# Side-chain replacements in a minibinder against a response regulatory domain

The target was a response regulatory domain-containing protein from Verrucomicrobiota.

Target sequence: MQRYTDQPATLDVSDLLPEISLPMEKRTVLLLEDDHEFQSIMNEFLSSHGFKVVSVQNGVEGVHEILASDFEVILCDMMMPTLPGDMFFRAVERMRPHLCNRFIFMTGHRGNPKVNDFIRGVNGTILSKPFHVDDLLEMIAFVQVRTAVN

Starting binder, 94 residues: QTYKMRFPANIDKDEFKELKKAFSEVFEDYDSLLVSVKEYDDGSLELSVVFDYDDDDDDDDDDDDDDDDEVLLTIYLYEDDGEFYIEYETEPVQ

The predicted pose of the binder on its target:
Amino acid sequence: MQRYTDQPATLDVSDLLPEISLPMEKRTVLLLEDDHEFQSIMNEFLSSHGFKVVSVQNGVEGVHEILASDFEVILCDMMMPTLPGDMFFRAVERMRPHLCNRFIFMTGHRGNPKVNDFIRGVNGTILSKPFHVDDLLEMIAFVQVRTAVN
Amino acid sequence: QTYKMRFPANIDKDEFKELKKAFSEVFEDYDSLLVSVKEYDDGSLELSVVFDYDDDDDDDDDDDDDDDDEVLLTIYLYEDDGEFYIEYETEPVQ
Repeated sequence: MQRYTDQPATLDVSDLLPEISLPMEKRTVLLLEDDHEFQSIMNEFLSSHGFKVVSVQNGVEGVHEILASDFEVILCDMMMPTLPGDMFFRAVERMRPHLCNRFIFMTGHRGNPKVNDFIRGVNGTILSKPFHVDDLLEMIAFVQVRTAVN
Repeated sequence: QTYKMRFPANIDKDEFKELKKAFSEVFEDYDSLLVSVKEYDDGSLELSVVFDYDDDDDDDDDDDDDDDDEVLLTIYLYEDDGEFYIEYETEPVQ
């Protein structure tokens, strides 16, 4: 008989640890990008790094998605014309305010002055195009740490 | 060419009221000359705005006047048979 464990009635703490590590499903990224080629590149890159990417092409579709699901990171292209990223952010701010600190705003090199003023006014996290993929991963990690602590 | 999409909003009556308020305030505060916000007696909301796809200061004189760059966006928020919907259309502006 190889059983030599008389188990006392003790709680197995390992059952609690798996619940803490459940956030693998929470690696969901919302990508707002109307350029199909750039969207495809971003989707492939993020998916290869373990993210589930939900991609939309405008802020109206973005509102639909944030009402239906939670997202760990929102990559919002501010050069997107249909429901611009600032209008989308303001809708999110009113409907799902906990998502506001999960935004990474993607901007062009020169940027629109109104867009730049908006992002500074909301103390937003900026990723300027063109960017290296390592910068994107660093920014995502920054947002993940910031929002896990609250 | 007009593009049209419709989504169930998957929200309750109180959230739908907040969604209408959020879109109304966002549209009314937007700095654009061509914004419209209309609420109908049945509680549906229609919002319109004109966007410019290539507003990046290229300064290519006559090349920047392409009417195909401007798009009219119209958003409809409404209730149908106990469900709430977001619907939008985009169309070129002449």

The site centred on the target's helices around Val60, Val63, Leu67, Met87 and Met95, and its loop from Pro81 to Pro84. Charged Glu61, Arg90 and Arg94 bordered this largely nonpolar surface, which the binder covered with its first helix, several strands and nearby loops.

All structures and binding effects here came from prediction, so they are plausible estimates and not measurements. Each trial replaced binder residues in the baseline, the best design up to that point.

## Trial 1: aspartate in place of Glu15, arginine in place of Val26, leucine in place of Tyr30

In the binder's helix, Glu15 formed a salt bridge with target Arg96, and Val26 touched target Met87 and Arg90. Tyr30, in the following loop, also touched Met87. With these replacements, predicted binding fell sharply.

The pose shifted. Asp15 traded the bridge for target Met95, Arg26 kept only Arg90, and Leu30 moved to target Asp86. Uncovering Met87 and pairing two arginines may both have hurt.

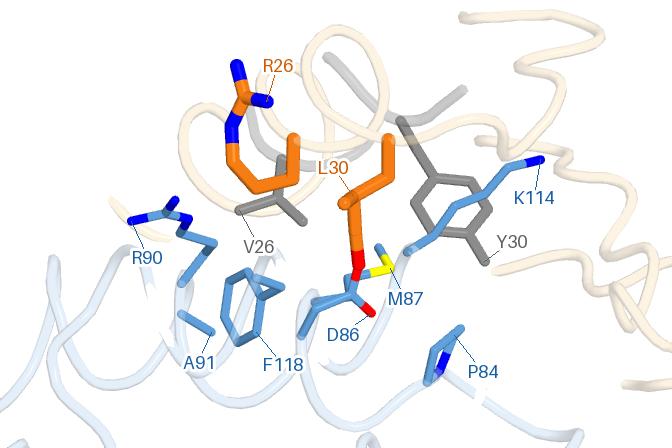
Arginine in place of Val26 and leucine in place of Tyr30 near target Asp86, Met87 and Arg90, with old side chains gray, new ones orange and target residues blue. Each close-up shows one of several predicted models, with close polar atoms joined by dashes; some don't hold up in repeat predictions, and the text doesn't count them.

## Trial 2: histidine in place of Lys21, valine in place of Glu25, glutamine in place of Phe51

On the helix, Lys21 grazed target Arg94 and Glu25 formed a salt bridge with it. Phe51, on the third strand, lay against target Pro81 through Pro84 and Met87. Once changed, the binder was predicted to bind much worse.

No reliable pose emerged. Losing both a charge pair and a broad aromatic contact was a plausible cause.

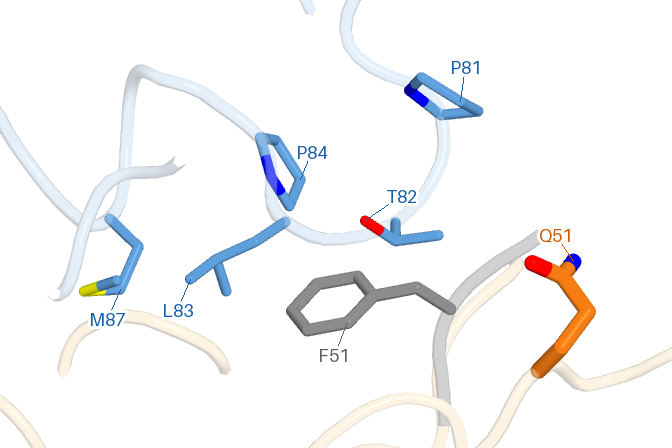
Glutamine in place of Phe51, with target Pro81 through Pro84 and Met87.

## Trial 3: histidine in place of Phe51, asparagine in place of Asp55

Phe51 covered the target's Pro81 loop and Met87, while loop residue Asp55 brushed target Asn112. The pair yielded a weaker predicted grip than the baseline's.

Neither new residue held a steady contact, and the pose moved. Histidine was probably too polar for the surface phenylalanine had covered.

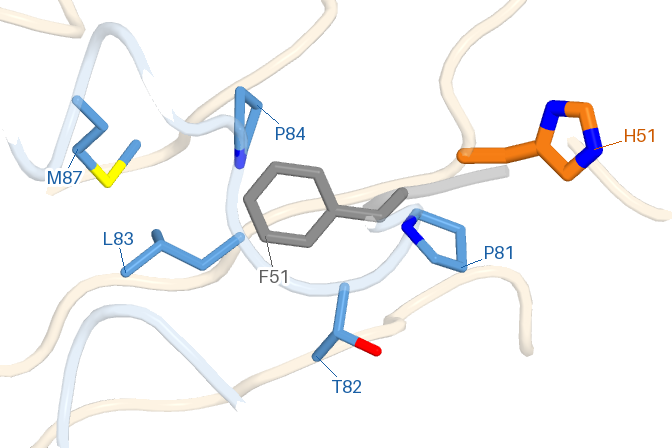
Histidine in place of Phe51, with target Pro81 through Pro84 and Met87.

## Trial 4: leucine in place of Glu18, arginine in place of Glu25

These helix glutamates met target Met95 and Arg94, respectively. With both replaced, computed binding dropped steeply.

The complex could not be placed with confidence. Arg25 would have faced target Arg94, likely turning attraction into repulsion.

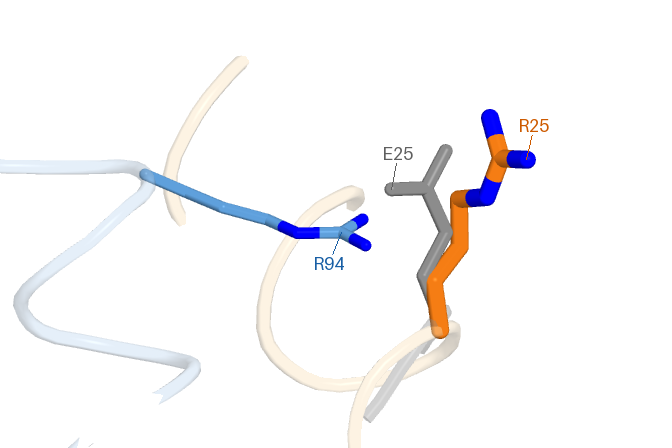
Arginine in place of Glu25, overlaid on the baseline pose with target Arg94.

## Trial 5: proline in place of Glu18, isoleucine in place of Ala22, tryptophan in place of Phe51

Glu18 touched target Met95, its helix neighbour Ala22 touched target Arg94 and Met95, and Phe51 covered the target's Pro81 loop. After these replacements, the binder was expected to bind far worse.

Ile22 kept alanine's partners, but Pro18 and Trp51 had no lasting contacts. Proline may have disturbed the helix, and tryptophan may have been too bulky.

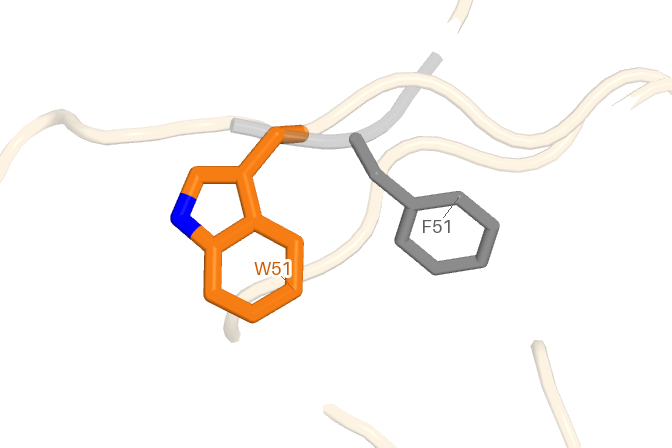
Tryptophan in place of Phe51, with the old binder overlaid on the new pose and no target residue close enough to draw.

## Trial 6: isoleucine in place of Glu15, methionine in place of Ala22

Glu15 paired with target Arg96, and little Ala22 rested against target Arg94 and Met95. These helix replacements yielded a firmer predicted grip, and both entered the baseline.

Ile15 gave up the salt bridge to contact target Leu16 and Leu17. Met22 kept alanine's partners and also reached target Val63 and Ala91. The added nonpolar packing probably outweighed the lost bridge, though neither replacement was tested alone.

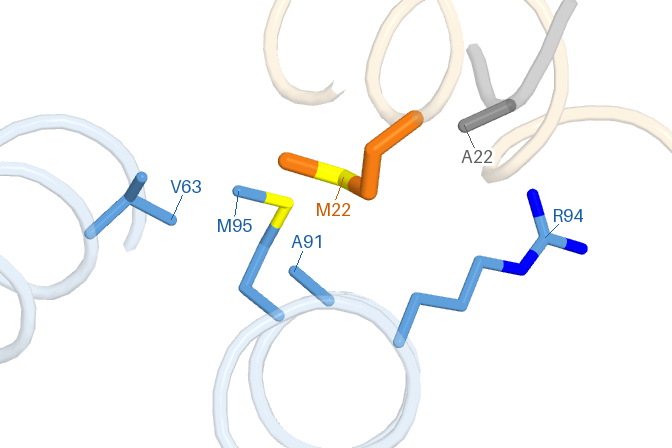
Methionine in place of Ala22, with target Val63, Ala91, Arg94 and Met95.

## Trial 7: leucine in place of Arg6, lysine in place of Glu25, tyrosine in place of Phe27

Arg6, on the first strand, made a backbone hydrogen bond to target His64. On the helix, Glu25 paired with target Arg94, and Phe27 touched target Leu83 and Met87. With all three replaced, predicted binding fell heavily.

No dependable pose resulted. Lysine again put positive charge opposite Arg94, and tyrosine's hydroxyl may have suited its nonpolar surroundings poorly.

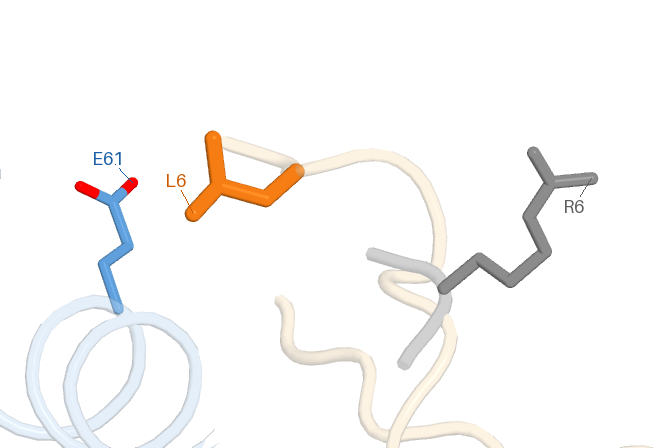
Leucine in place of Arg6, overlaid on the baseline pose with target Glu61.

## Trial 8: leucine in place of Ile11, tryptophan in place of Phe27, phenylalanine in place of Asp31

In the binder's loops, Ile11 skimmed target Leu67 and Asp31 formed a salt bridge with target Lys114. Phe27 met target Leu83 and Met87. So altered, the binder was predicted to bind much worse.

The binder's Leu11 contacted Leu67 and Trp27 kept its partners, but Phe31 found none. The pose shifted, pulling Phe51 off Met87 and bringing binder Lys21 near target Arg94. The larger ring or the lost bridge could have been responsible.

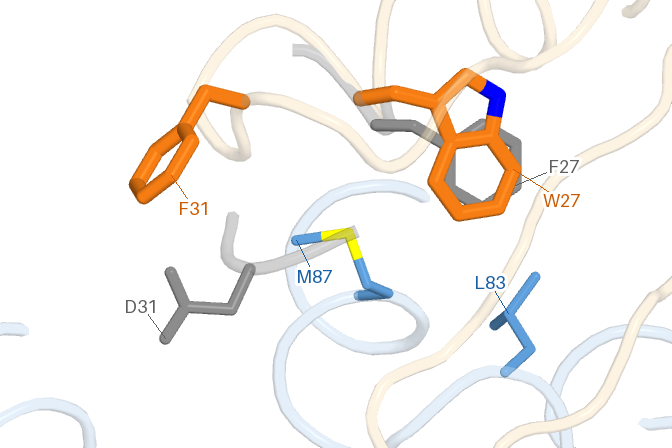
Phenylalanine in place of Asp31 and tryptophan in place of Phe27, with target Leu83 and Met87 and the old binder overlaid on the new pose.

## Trial 9: phenylalanine in place of Leu19, isoleucine in place of Leu73

Helix residue Leu19 touched target Leu67 and Met95; Leu73, on the fourth strand, touched target Val60 and Thr82. The replacements yielded a far weaker modelled grip.

Phe19 added target Val63, but binder Met22 lost both Val63 and Ala91, and Ile73 lost Val60. The ring may have crowded out its methionine neighbour.

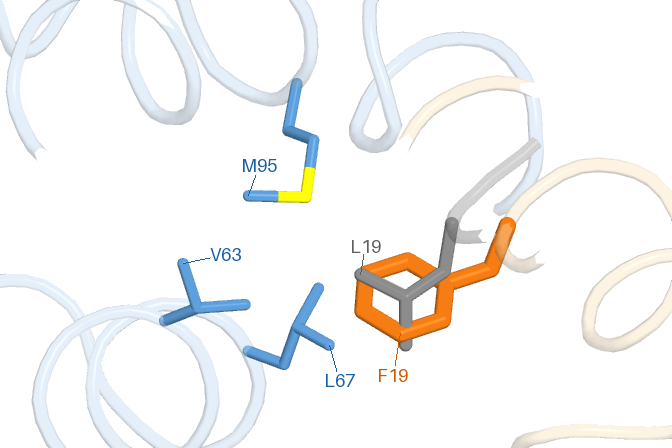
Phenylalanine in place of Leu19, with target Val63, Leu67 and Met95.

## Trial 10: tryptophan in place of Met22, phenylalanine in place of Tyr30, glutamine in place of Asp57

Met22 nestled among target Val63, Ala91, Arg94 and Met95, and Tyr30 touched target Asp86 and Met87. Loop residue Asp57 had no steady partner. With these replacements, predicted binding declined greatly.

Phe30 kept its contacts and Gln57 grazed target Arg110. Trp22 gained target Arg90 but lost Val63 and Arg94, suggesting that a rigid ring fitted less well than a flexible chain.

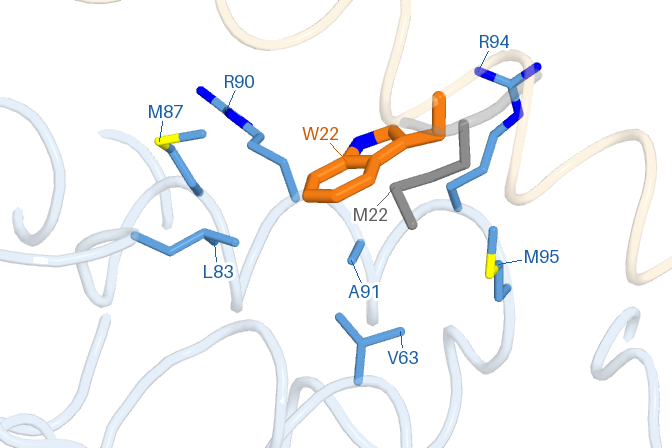
Tryptophan in place of Met22, with target Val63, Arg90, Ala91, Arg94 and Met95.

## Trial 11: glutamate in place of Met5, lysine in place of Glu18, threonine in place of Ile75

On the strands, Met5 touched target Glu61 and His64, and Ile75 touched target Val60. Glu18 met target Met95. Once changed, the binder was expected to bind far worse.

Its placement became uncertain. Glu5 could have repelled Glu61, while threonine offered Val60 less nonpolar surface.

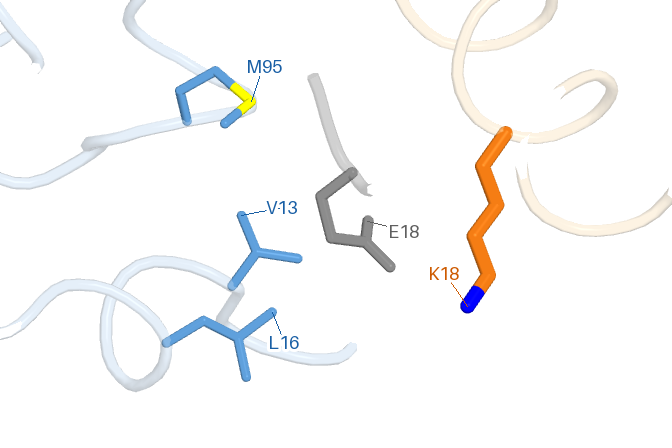
Lysine in place of Glu18, overlaid on the baseline pose with target Val13, Leu16 and Met95.

## Trial 12: proline in place of Glu18, isoleucine in place of Tyr30, phenylalanine in place of Ile75

Glu18 contacted target Met95, Tyr30 target Asp86 and Met87, and Ile75 target Val60. This set yielded a much looser predicted grip.

Without a trustworthy pose, contacts could not explain the result. Proline within the helix was again a suspect.

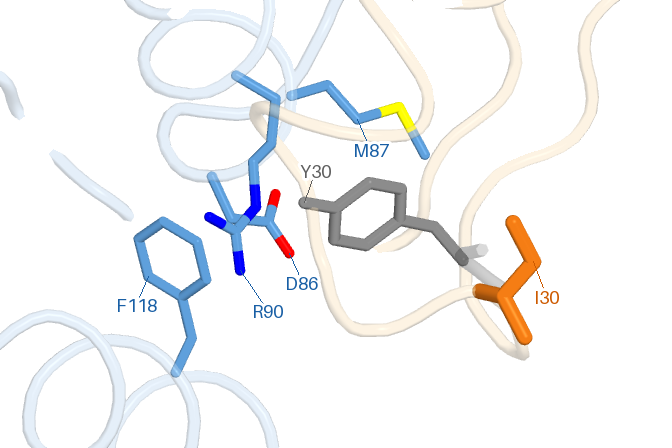
Isoleucine in place of Tyr30, overlaid on the baseline pose with target Asp86, Met87 and Arg90.

## Trial 13: leucine in place of Ile15, asparagine in place of Asp57

Ile15 lay against target Leu16 and Leu17, whereas Asp57 had no regular contact. With both replaced, computed binding fell.

Leu15 exchanged those leucines for target Val13, and Asn57 only brushed target Asn112. Side-chain branching seemed to matter at position 15, beyond hydrophobicity alone.

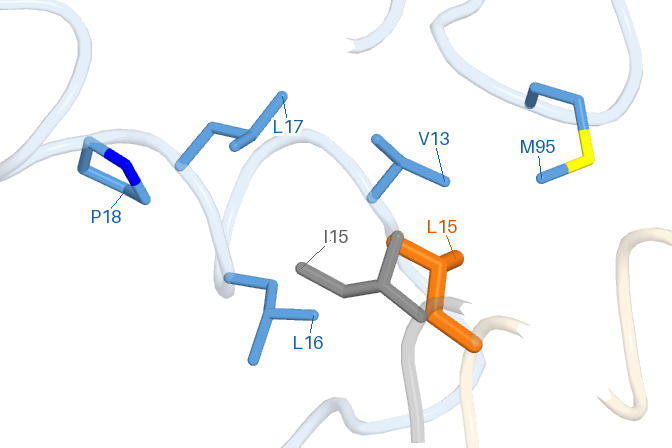
Leucine in place of Ile15, with target Val13, Leu16 and Leu17.

## Trial 14: tyrosine in place of Leu19, asparagine in place of Asp54

Leu19 touched target Leu67 and Met95, and loop residue Asp54 had a backbone hydrogen bond with target Asn112. After replacement, the binder was predicted to bind much worse.

Tyr19 retained only Leu67, and Asn54 lost its contact. As the pose shifted, Ile15 left the target's leucines and Met22 left target Val63. A ring at position 19 again appeared to displace neighbouring side chains.

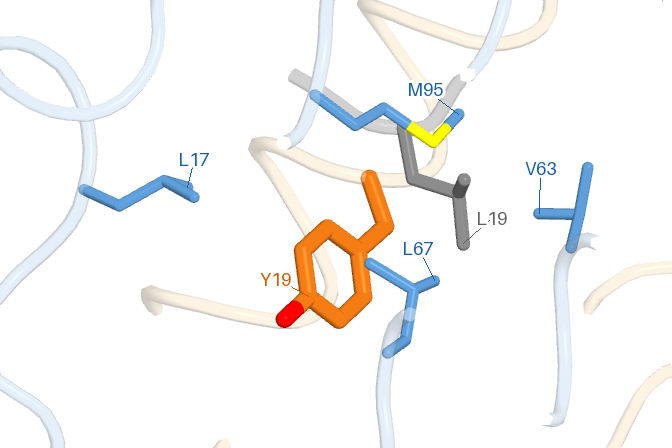
Tyrosine in place of Leu19, with target Val63, Leu67 and Met95.

## Trial 15: glutamine in place of Phe7, threonine in place of Val26, alanine in place of Ile86

Loop residue Phe7 touched target His64 and Leu67, and Val26 touched target Met87 and Arg90. Ile86, on the fifth strand, met target Val60 and His64. The replacements yielded a far weaker predicted grip.

No convincing pose remained. Stripping nonpolar surface from several places together was the likely cause.

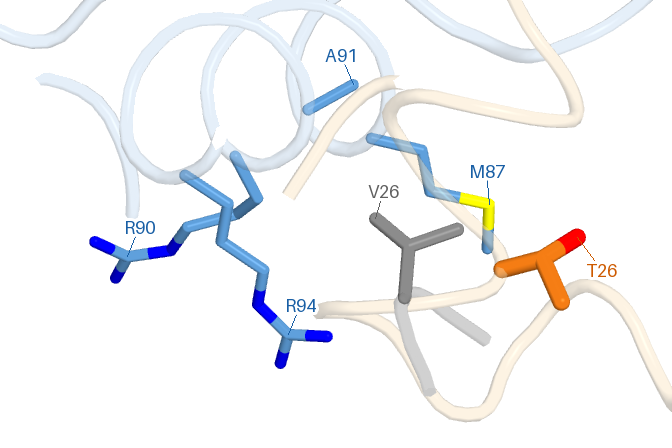
Threonine in place of Val26, overlaid on the baseline pose with target Met87, Arg90, Ala91 and Arg94.

## Trial 16: lysine in place of Tyr3, leucine in place of Phe7, histidine in place of Asp54

Tyr3, on the first strand, had no steady partner. Phe7 touched target His64 and Leu67, and Asp54 was hydrogen-bonded to target Asn112. With these replacements, predicted binding rose, and all three joined the baseline.

Lys3 formed a salt bridge with target Glu61, and binder Met5 gained target Val60. Leu7 only skimmed its former partners, and His54 lost the hydrogen bond. The new charge pair was the likeliest benefit, although it was not isolated.

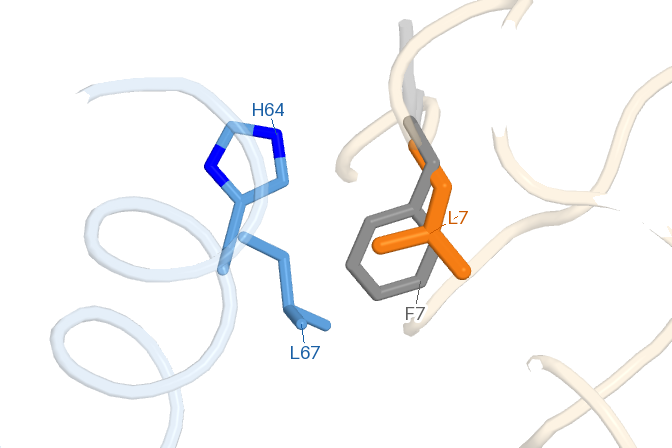
Leucine in place of Phe7, with target His64 and Leu67.

## Trial 17: valine in place of Ser32, histidine in place of Tyr53, glutamate in place of Asp59

None of these loop residues consistently touched the target. Once they were replaced, the binder was expected to bind far worse.

No secure pose was found, and the contacts offered no explanation.

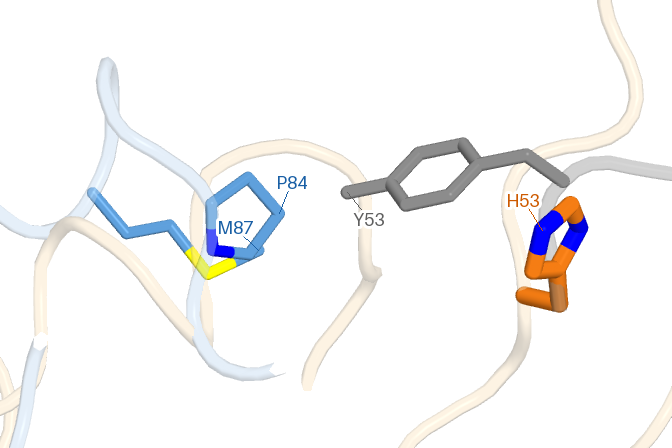
Histidine in place of Tyr53, overlaid on the baseline pose with target Pro84 and Met87.

## The final design

The best design came from trial 16 and carried Lys3, Leu7, Ile15, Met22 and His54. Its interface was confidently modelled, and its predicted binding far exceeded that of the starting binder.

Final sequence: QTKKMRLPANIDKDIFKELKKMFSEVFEDYDSLLVSVKEYDDGSLELSVVFDYHDDDDDDDDDDDDDDDEVLLTIYLYEDDGEFYIEYETEPVQ

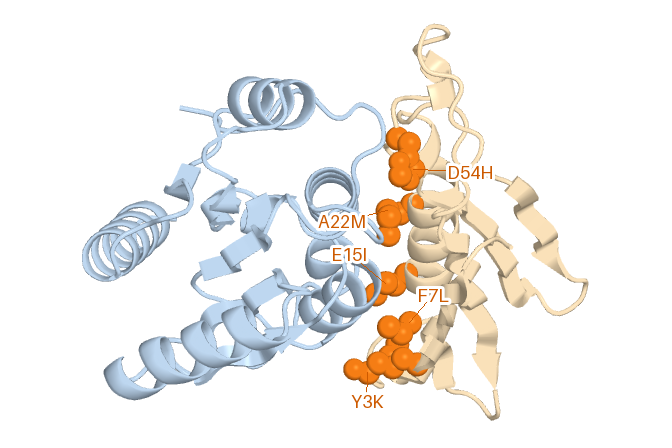
The final complex, with the target pale blue, the binder pale orange and side chains differing from the start as orange spheres.

## What this target wants from a binder

The predictions favored aliphatic side chains along the binder's helix: isoleucine at 15 against target Val13, Leu16 and Leu17; leucine at 19 against target Leu67 and Met95; methionine at 22 reaching target Val63 and Ala91; and valine at 26 on target Met87. Binder Phe27, Tyr30 and Phe51 covered the target's Leu83 and Met87 patch, while Met5, Leu73, Ile75 and Ile86 supplied nonpolar packing around target Val60 and His64.

At the edges, the predictions favored complementary charges, with binder Lys3 opposite target Glu61 and binder Glu25 opposite target Arg94. Binder Tyr88 added hydrogen bonds to target Asn58 and Glu61.

They disfavored designs with rings at binder positions 19 or 22, polar or larger residues at 27 or 51, positive charge at 25 or 26, or any tested replacement of Glu18, including proline. Since every trial combined replacements, these single-position preferences remained inferences.